The target is the lipopolysaccharide export protein LptA from Spiribacter: MTRLRELGGLGTLALALLLLPATPATAQEQGPVRLSADRAEVDNRSGTSVYRGDVVLTRGPARITGEVMWVYTNEQRELERVEVEGEPATYRQQPEGDGQLVEAEAPRMEYYASGPERVLLLQGGRLWQGENQVRGETITYFVADERVEAERGADGDDRIEVTVFPEREEGG

The starting design is a 63-residue minibinder: EIEVEVEEEDKDSLVLVFSSKGKKFPLTIKHKFTDEERKEFIKEIKEGYKESKGKKPVTFYLK

Computed backbone of the complex, before any changes:
């Protein structure tokens, strides 16, 4: 039967700019940041970048979206902080292993890569973790601990609201 | 089995842990509670959470 024609090289050019991280088996090397936006302004002297228009940032299992995003890096060019605004800005963490899916939205969010790694939902946030939901003026999600803090606004506009869905027992 | 535990109490915060089917949802409420307000809030959460029986979402508000 006819021999297969395999002229290589065809697939090597697709998405060559996709930088897959070296598999970091070590703790808390948080992987490469991938960012998509309509416009970008990079200031190499300050380590600050501004992205506008359907901004999407991904890093490992985390995804942040918004309309405007400010990205800050430290002296080693590692991600330090992200600030995002949108209508709403969104956050999603798809777990690996046994973690629960976390989704969140707020008009403004701040992600901190250390000290500890956390996401702040500001100006009225909502967060879902598994089947549970929290609303508050300020919500902080601590990524490593999978813990949530919620705080009410001073004027009562964004009361803390917690909704939990208890698991139903089988048959009684 | 479902339950809620109070993990930590301070003047400025309350740490709750909701448990269901071996999954835990720890939540810190940052609020300056009076002693009376805190006790009433905890009581309402525990009673509501137990009585839900998985048939409906249980919603709590900080008043």
């Amino acid at each position: 039967m006819t021999r297969l024609r395999e002229l290589g090289g065809l697939g090597t050019l697709a998405l060559a700019l996709l930088l897959l991280p070296a598999t970091p088996a070590t703790a808390q090397e948080q992987g490469p940041v991938r960012l998509s936006a309509d416009r970008a302004e990079v200031d190499n002297r300050s380590g600050t970048s501004v992205y506008r228009g359907d901004v999407v940032l991904t890093r490992g299992p985390a995804r942040i979206t918004g309309e405007v995003m400010w990205v800050y890096t430290n002296e080693q060019r590692e991600l330090e902080r992200v600030e995002v605004e949108g209508e709403p800005a969104t956050y999603r963490q798809q777990p690996e292993g046994d973690g629960q899916l976390v989704e969140a939205e707020a008009p403004r969010m701040e992600y901190y890569a250390s000290g500890p790694e956390r996401v702040l939902l500001l100006q009225g946030g909502r967060l879902w973790q598994g089947e549970n939901q929290v609303r508050g003026e300020t919500i902080t999600y601590f990524v490593a601990d999978e813990r949530v803090e919620a705080e009410r606004g001073a004027d009562g506009d964004d009361r803390i609201e917690v909704t939990v869905f208890p698991e139903r027992e089988e048959g009684g | 089995e479902i339950e809620v535990e109070v993990e930590e109490e301070d003047k400025d915060s309350l740490v709750l842990v909701f448990s269901s089917k071996g999954k835990k949802f720890p939540l810190t409420i940052k609020h300056k509670f009076t002693d009376e307000e805190r006790k009433e809030f905890i009581k309402e959460i525990k009673e509501g959470y137990k009585e839900s029986k998985g048939k409906k979402p249980v919603t709590f508000y900080l008043k």

Binder strand 3 pairs with the target's backbone at Val148 and Ala150, and strand 4 pairs along Ile160 to Val164. The site combines hydrophobic target residues (Val134, Val148, Ile160, Val162, Val164) with charged neighbours and a loop carrying Phe165, Pro166 and Glu167. Residues numbered up to 63 below are the binder's, and all higher numbers are the target's.

Every structure and effect on binding described here comes from computation, not experiment. Each mutant is made from, and compared with, the best design so far, and its mutations are carried forward only where stated.

## Mutant 1

Phe25 rests against Gln129, Asn132, Val134 and Val164, while Phe60 forms a backbone hydrogen bond with Val162. What do p.Phe25Val and p.Phe60Ile do?

Result: They are expected to reduce affinity sharply. No reliable binding arrangement emerges, possibly because the smaller side chains leave space that the rings fill.

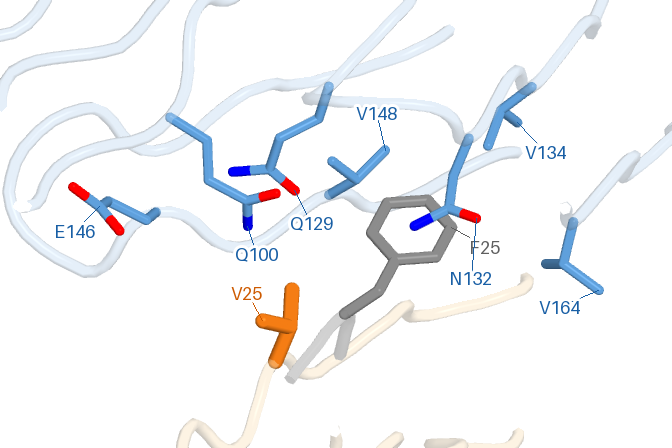
Position 25 in p.Phe25Val, overlaid on the earlier pose, with the old side chain gray, the new one orange and target residues including Val134 and Val164 blue. The close-ups each come from a single predicted structure, whose polar contacts are dashed; some don't hold up in repeat predictions, and the text doesn't count them.

## Mutant 2

Thr28 pairs with Val148 and Ala150 and touches Glu149; Leu62 contacts Arg152 and Ile160. How do p.Thr28Ser and p.Leu62Ile fare?

Result: Reduced affinity is expected. Backbone pairing survives, but position 62 loses Arg152 and Ile29 loses Ile160, suggesting looser packing at this end.

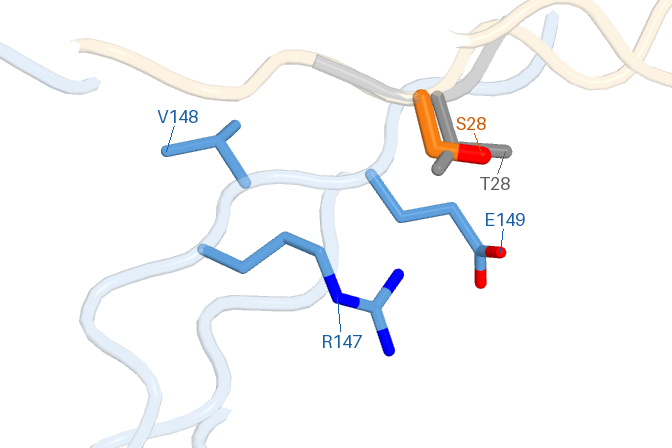
The p.Thr28Ser mutation beside target Arg147, Val148 and Glu149.

## Mutant 3

Helix residue Ser52 grazes Pro166, and loop residue Lys55 has no lasting target contact. What follows from p.Ser52Arg and p.Lys55Ile?

Result: The pair is expected to reduce affinity. The binder's placement becomes uncertain, which these sparse contacts do not explain.

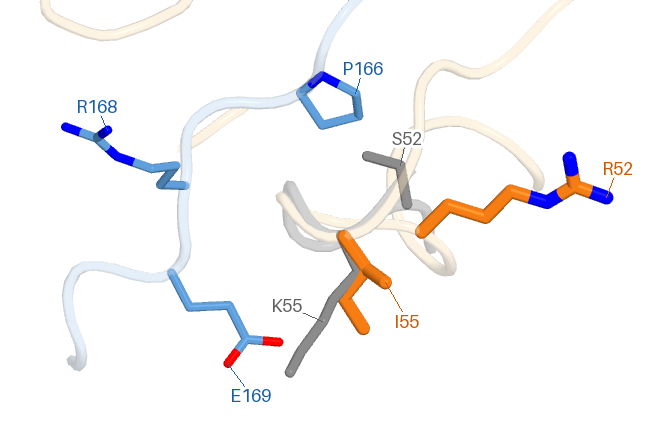
The p.Ser52Arg and p.Lys55Ile mutations near target Pro166, Arg168 and Glu169.

## Mutant 4

Phe25 covers the patch around Val134, and the backbone of terminal Lys63 hydrogen-bonds to Arg152. What happens with p.Phe25Met and p.Lys63Arg?

Result: Predicted affinity falls, with no dependable model of the complex. Flexible methionine may substitute poorly for a flat ring, though neither mutation is tested alone.

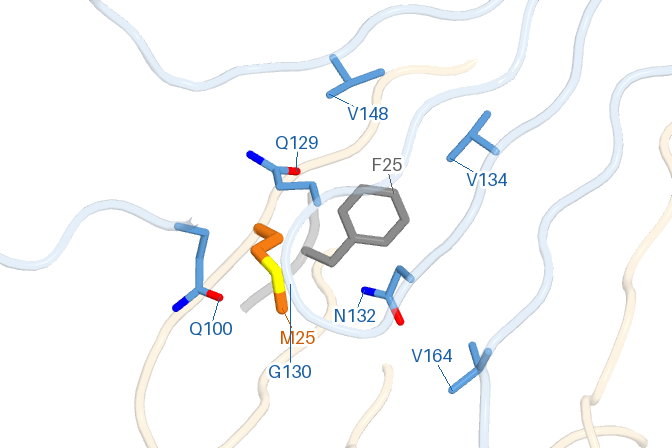
The p.Phe25Met mutation among target Gln129, Asn132, Val134 and Val164.

## Mutant 5

Thr28 lies against Glu149, while loop residue Gly54 skims Pro166 to Arg168. What is the effect of p.Thr28Met and p.Gly54Ile?

Result: This mutant is expected to reduce affinity. Met28 preserves the old contacts and Lys30 gains a salt bridge to Glu149, but Ile54 has no steady partner. Ile2 loses Pro166 and Phe25 loses Val164, perhaps because replacing flexible glycine shifts that end.

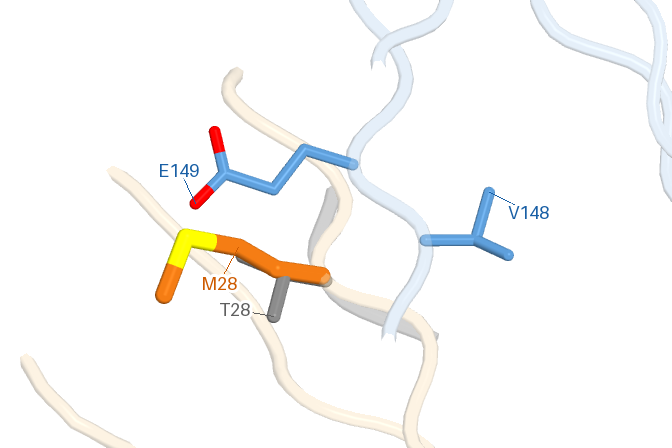
The p.Thr28Met mutation beside target Val148 and Glu149.

## Mutant 6

On strand 3, Phe25 meets Val134 and Val164, and Thr28 meets Glu149. How does p.Phe25Met combine with p.Thr28Val?

Result: A large reduction in affinity is expected, and the binder cannot be reliably placed. The parallel with mutant 4 casts suspicion on losing the Phe25 ring.

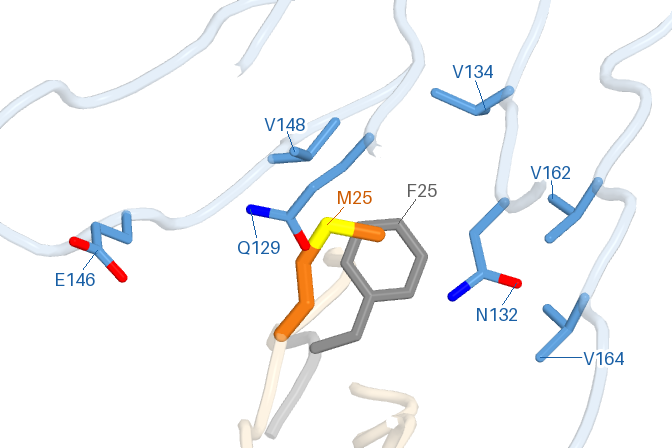
The p.Phe25Met mutation near target Val134, Val148, Val162 and Val164.

## Mutant 7

Near the binder's N terminus, Ile2 touches Pro166; on strand 3, Thr28 touches Glu149. What do p.Ile2Leu and p.Thr28Val bring?

Result: They are expected to enhance affinity, and both are carried forward. Leu2 reaches Val164, Phe165 and Pro166, Val28 adds Arg147, and Lys30 forms a salt bridge with Glu149. Leucine's shape and valine's preference for strands may both help.

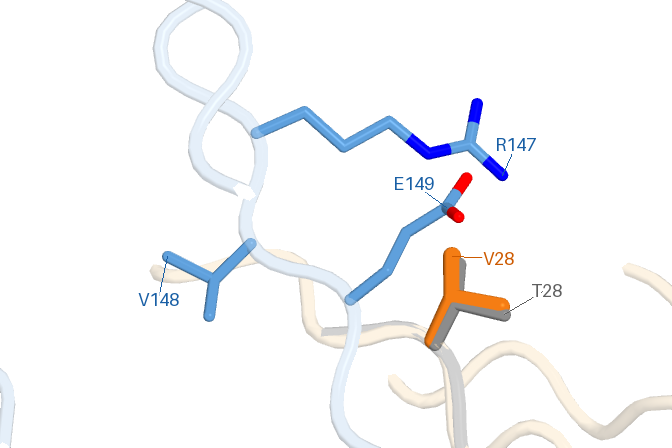
The p.Thr28Val mutation beside target Arg147, Val148 and Glu149.

## Mutant 8

Leu2 now spans Val164 to Pro166, and Phe60 both pairs with and leans on Val162. What about p.Leu2Thr with p.Phe60Ala?

Result: Expected affinity drops steeply, leaving no trustworthy pose. Both mutations remove hydrophobic bulk, probably leaving the target's valines poorly covered.

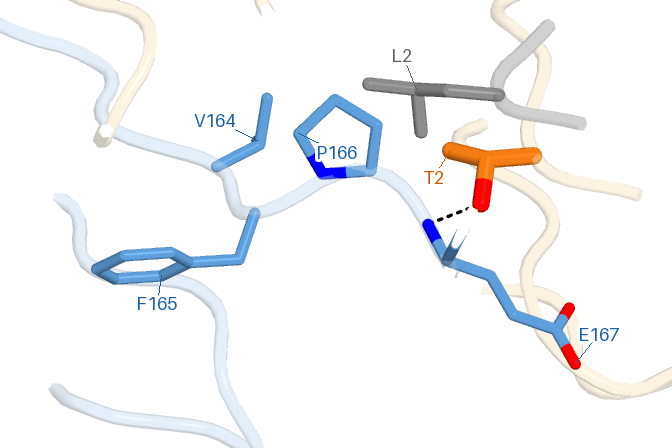
The p.Leu2Thr mutation near target Val164, Phe165 and Pro166.

## Mutant 9

Ser20, on strand 2, touches Pro166 and hydrogen-bonds to the Glu167 backbone; Lys55 brushes Pro166. How do p.Ser20Ala and p.Lys55Glu compare?

Result: Together they are expected to reduce affinity. Ala20 keeps Pro166 but lacks the hydroxyl for the hydrogen bond, a plausible cost. Glu55 only grazes Phe165, and Leu2 loses Val164 and Phe165.

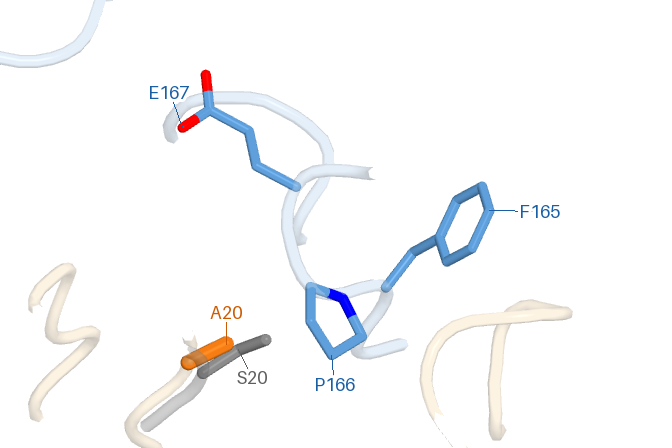
The p.Ser20Ala mutation beside target Phe165, Pro166 and Glu167.

## Mutant 10

On strand 3, Lys23 contacts Glu167, and Leu27 nestles among Val134, Val148 and Val162. What do p.Lys23Arg and p.Leu27Met do?

Result: Greatly reduced affinity is predicted, with the binding arrangement unresolved. The valine cluster may suit branched leucine better than linear methionine.

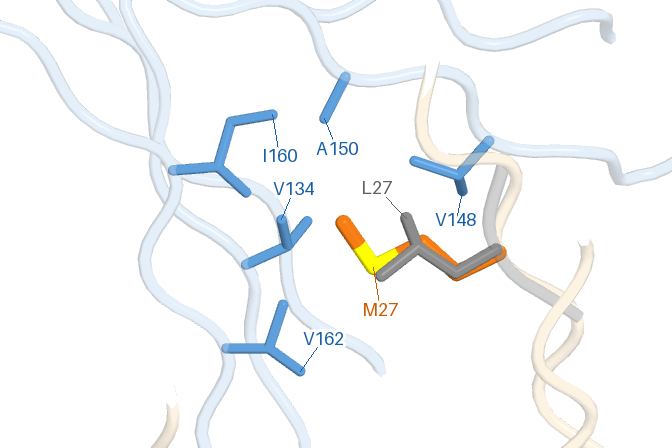
The p.Leu27Met mutation among target Val134, Val148 and Val162.

## Mutant 11

Val15, on strand 2, makes no regular target contact, whereas Lys23 lies along Glu167. What follows from p.Val15Lys and p.Lys23Arg?

Result: The combination is expected to reduce affinity. Lys15 stays out of the interface, Arg23 trades Glu167 for Gln100, and Leu2 loses Val164 and Phe165. Poorer coverage of the target loop may be responsible.

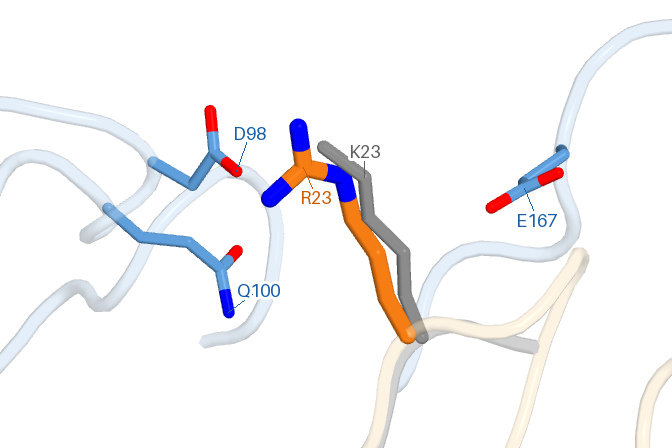
The p.Lys23Arg mutation with target Asp98, Gln100 and Glu167.

## Mutant 12

Loop residue Glu8 has no steady target partner, and Phe18, on strand 2, touches Val164. How do p.Glu8Ser and p.Phe18Asn fare?

Result: Lower affinity is expected. Ser8 remains disengaged, Asn18 merely brushes Asn132, and Leu2 and Ser20 both lose Pro166. A small polar side chain probably cannot replace the ring against Val164.

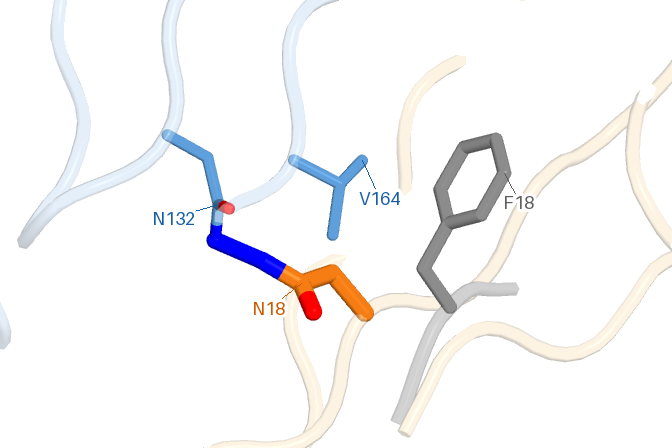
The p.Phe18Asn mutation near target Asn132 and Val164.

## Mutant 13

Lys24, on strand 3, grazes Gln100, while Thr59, on strand 4, hydrogen-bonds to Thr163. What happens with p.Lys24Ser and p.Thr59Trp?

Result: These mutations are expected to reduce affinity. Ser24 finds no partner, Trp59 only skims Glu161 to Thr163, and the Lys30 salt bridge disappears. The added bulk apparently fails to repay the lost hydrogen bond.

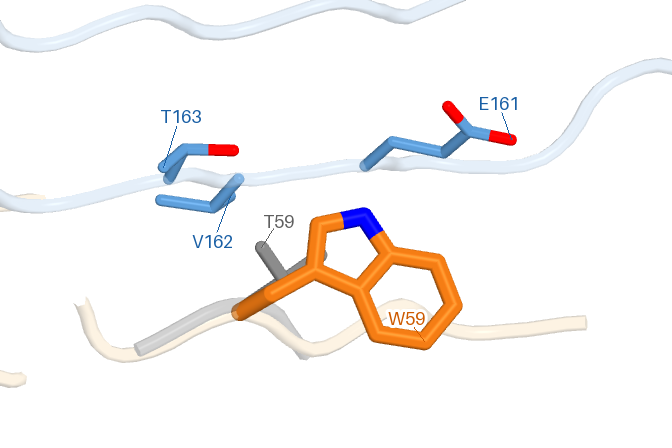
The p.Thr59Trp mutation beside target Glu161, Val162 and Thr163.

## Mutant 14

Lys30 pairs with Ala150, touches Glu151 and forms a salt bridge with Glu149; Phe60 sits on Val162. What is the effect of p.Lys30Arg and p.Phe60Arg?

Result: Predicted affinity plunges, and no credible complex emerges. Position 30 keeps its charge, so placing a new charge beside hydrophobic Val162 seems the likelier cause.

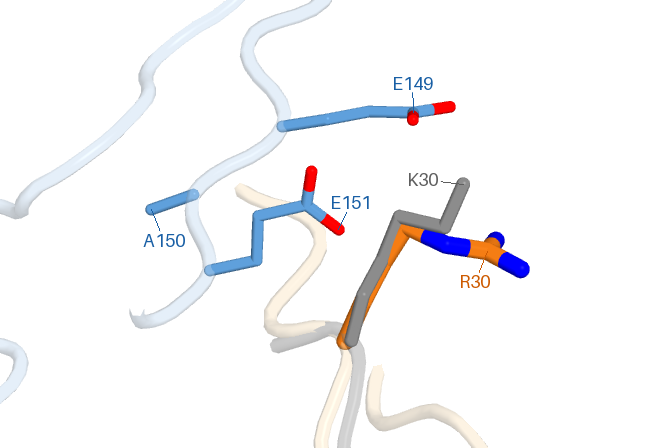
The p.Lys30Arg mutation beside target Glu149, Ala150 and Glu151.

## Mutant 15

Lys23 touches Glu167, and Leu62, ending strand 4, fits against Arg152 and Ile160. What do p.Lys23Leu and p.Leu62Phe bring?

Result: They are expected to reduce affinity greatly, and the binder's position is uncertain. Phenylalanine may crowd Ile160, while Leu23 removes a positive charge near acidic Glu167.

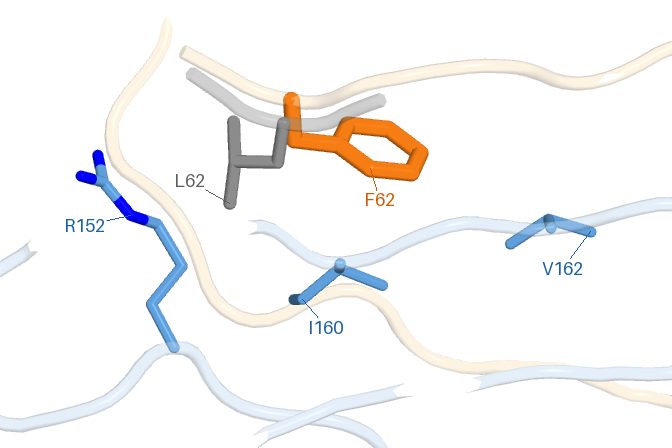
The p.Leu62Phe mutation near target Arg152, Ile160 and Val162.

## Mutant 16

Ser20 bonds to the Glu167 backbone, and Leu27 contacts Val134, Val148 and Val162. How do p.Ser20Leu and p.Leu27Ala compare?

Result: A severe loss of affinity is expected, with no reliable pose. Leucine cannot make serine's side-chain hydrogen bond, and alanine probably leaves a cavity among the valines.

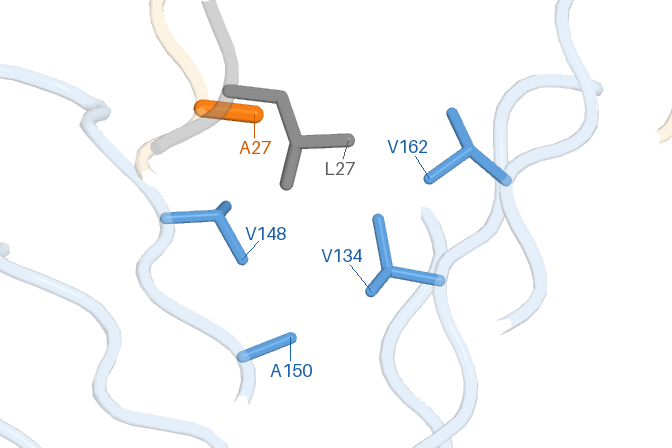
The p.Leu27Ala mutation among target Val134, Val148 and Val162.

## Mutant 17

Lys23 meets Glu167, while Val58, on strand 4, pairs with the Val164 backbone. What follows from p.Lys23Arg and p.Val58Leu?

Result: This pair is expected to reduce affinity. Arg23 touches Gln100 and bonds to the Asp98 backbone, and Leu58 adds packing against Val164. However, Leu2 loses Val164 and Phe165, as in mutant 11, which may outweigh those gains.

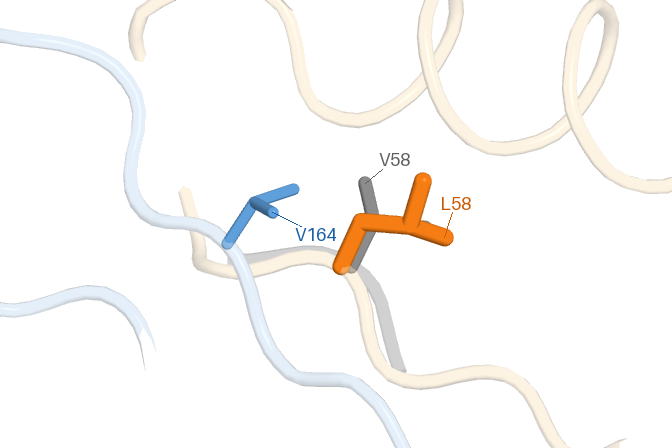
The p.Val58Leu mutation beside target Val164.

## Mutant 18

In the best design so far, Pro26 on strand 3 only skims Glu146 to Val148, and helix residue Tyr49 grazes Val164. What do p.Pro26Leu and p.Tyr49Phe do?

Result: They are expected to enhance affinity greatly, and both are carried forward. Leu26 lies against Arg147 and pairs with Val148, restoring contacts that Pro26 makes in the starting design, while Phe49 settles onto Val164. Leucine may give a more regular strand, and dropping the tyrosine hydroxyl may suit the nonpolar surroundings, but their shares cannot be separated.

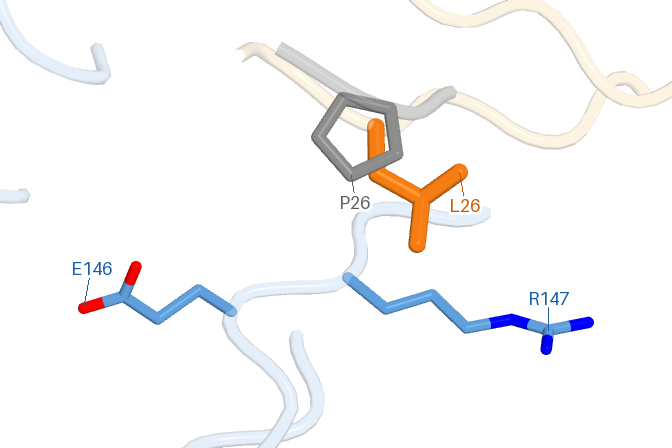
The p.Pro26Leu mutation beside target Glu146 and Arg147.

## Mutant 19

Leu2 covers Val164, Phe165 and Pro166, and Phe18 also touches Val164. How do p.Leu2Ala and p.Phe18Tyr fare?

Result: Much lower affinity is expected. Tyr18 keeps Val164, adds Asn132 and bonds to the Phe165 backbone, but Ala2 loses steady target contact, and Ser20 loses Pro166 and its Glu167 bond. The new hydrogen bond seems insufficient to offset these losses.

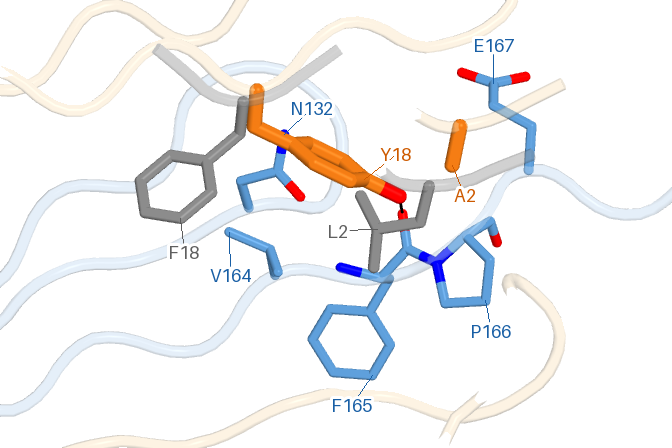
The p.Phe18Tyr and p.Leu2Ala mutations near target Asn132 and Val164 to Glu167.

## The resulting design

Mutant 18 is the overall best, carrying p.Ile2Leu, p.Pro26Leu, p.Thr28Val and p.Tyr49Phe. Together these are expected to enhance affinity greatly over the start, and the interface is modelled with confidence.

Its sequence is: ELEVEVEEEDKDSLVLVFSSKGKKFLLVIKHKFTDEERKEFIKEIKEGFKESKGKKPVTFYLK

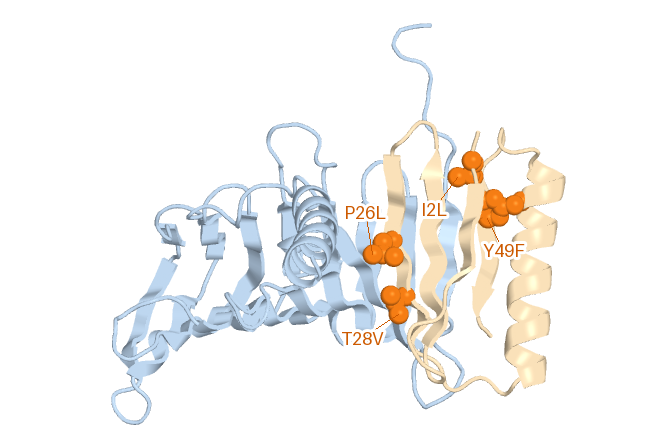
The whole final complex, with the target pale blue, the binder pale orange and side chains that differ from the start as orange spheres.

## What this target wants

The predictions favor two binder strands that pair with the target's backbone and cover its hydrophobic residues with closely fitting side chains. That means aromatic rings at binder positions 18, 25 and 60, leucine at 27 among the valines, leucine at 62 by Ile160, and leucine at 2 across Val164 to Pro166. They also favor nonpolar, strand-compatible Leu26 and Val28 beside Arg147, with Phe49 against Val164. Useful polar partners appear to be Ser20 and Lys23 at Glu167, Thr59 at Thr163, and Lys30 near Glu149.

The predictions argue against shrinking or reshaping the side chains at 25, 27 and 62, shortening Leu2, putting charge at 60, removing the hydroxyls at 20 and 59, or gaining peripheral contacts at the expense of those around Pro166. Because every mutant carries two mutations, each single-position preference remains an inference.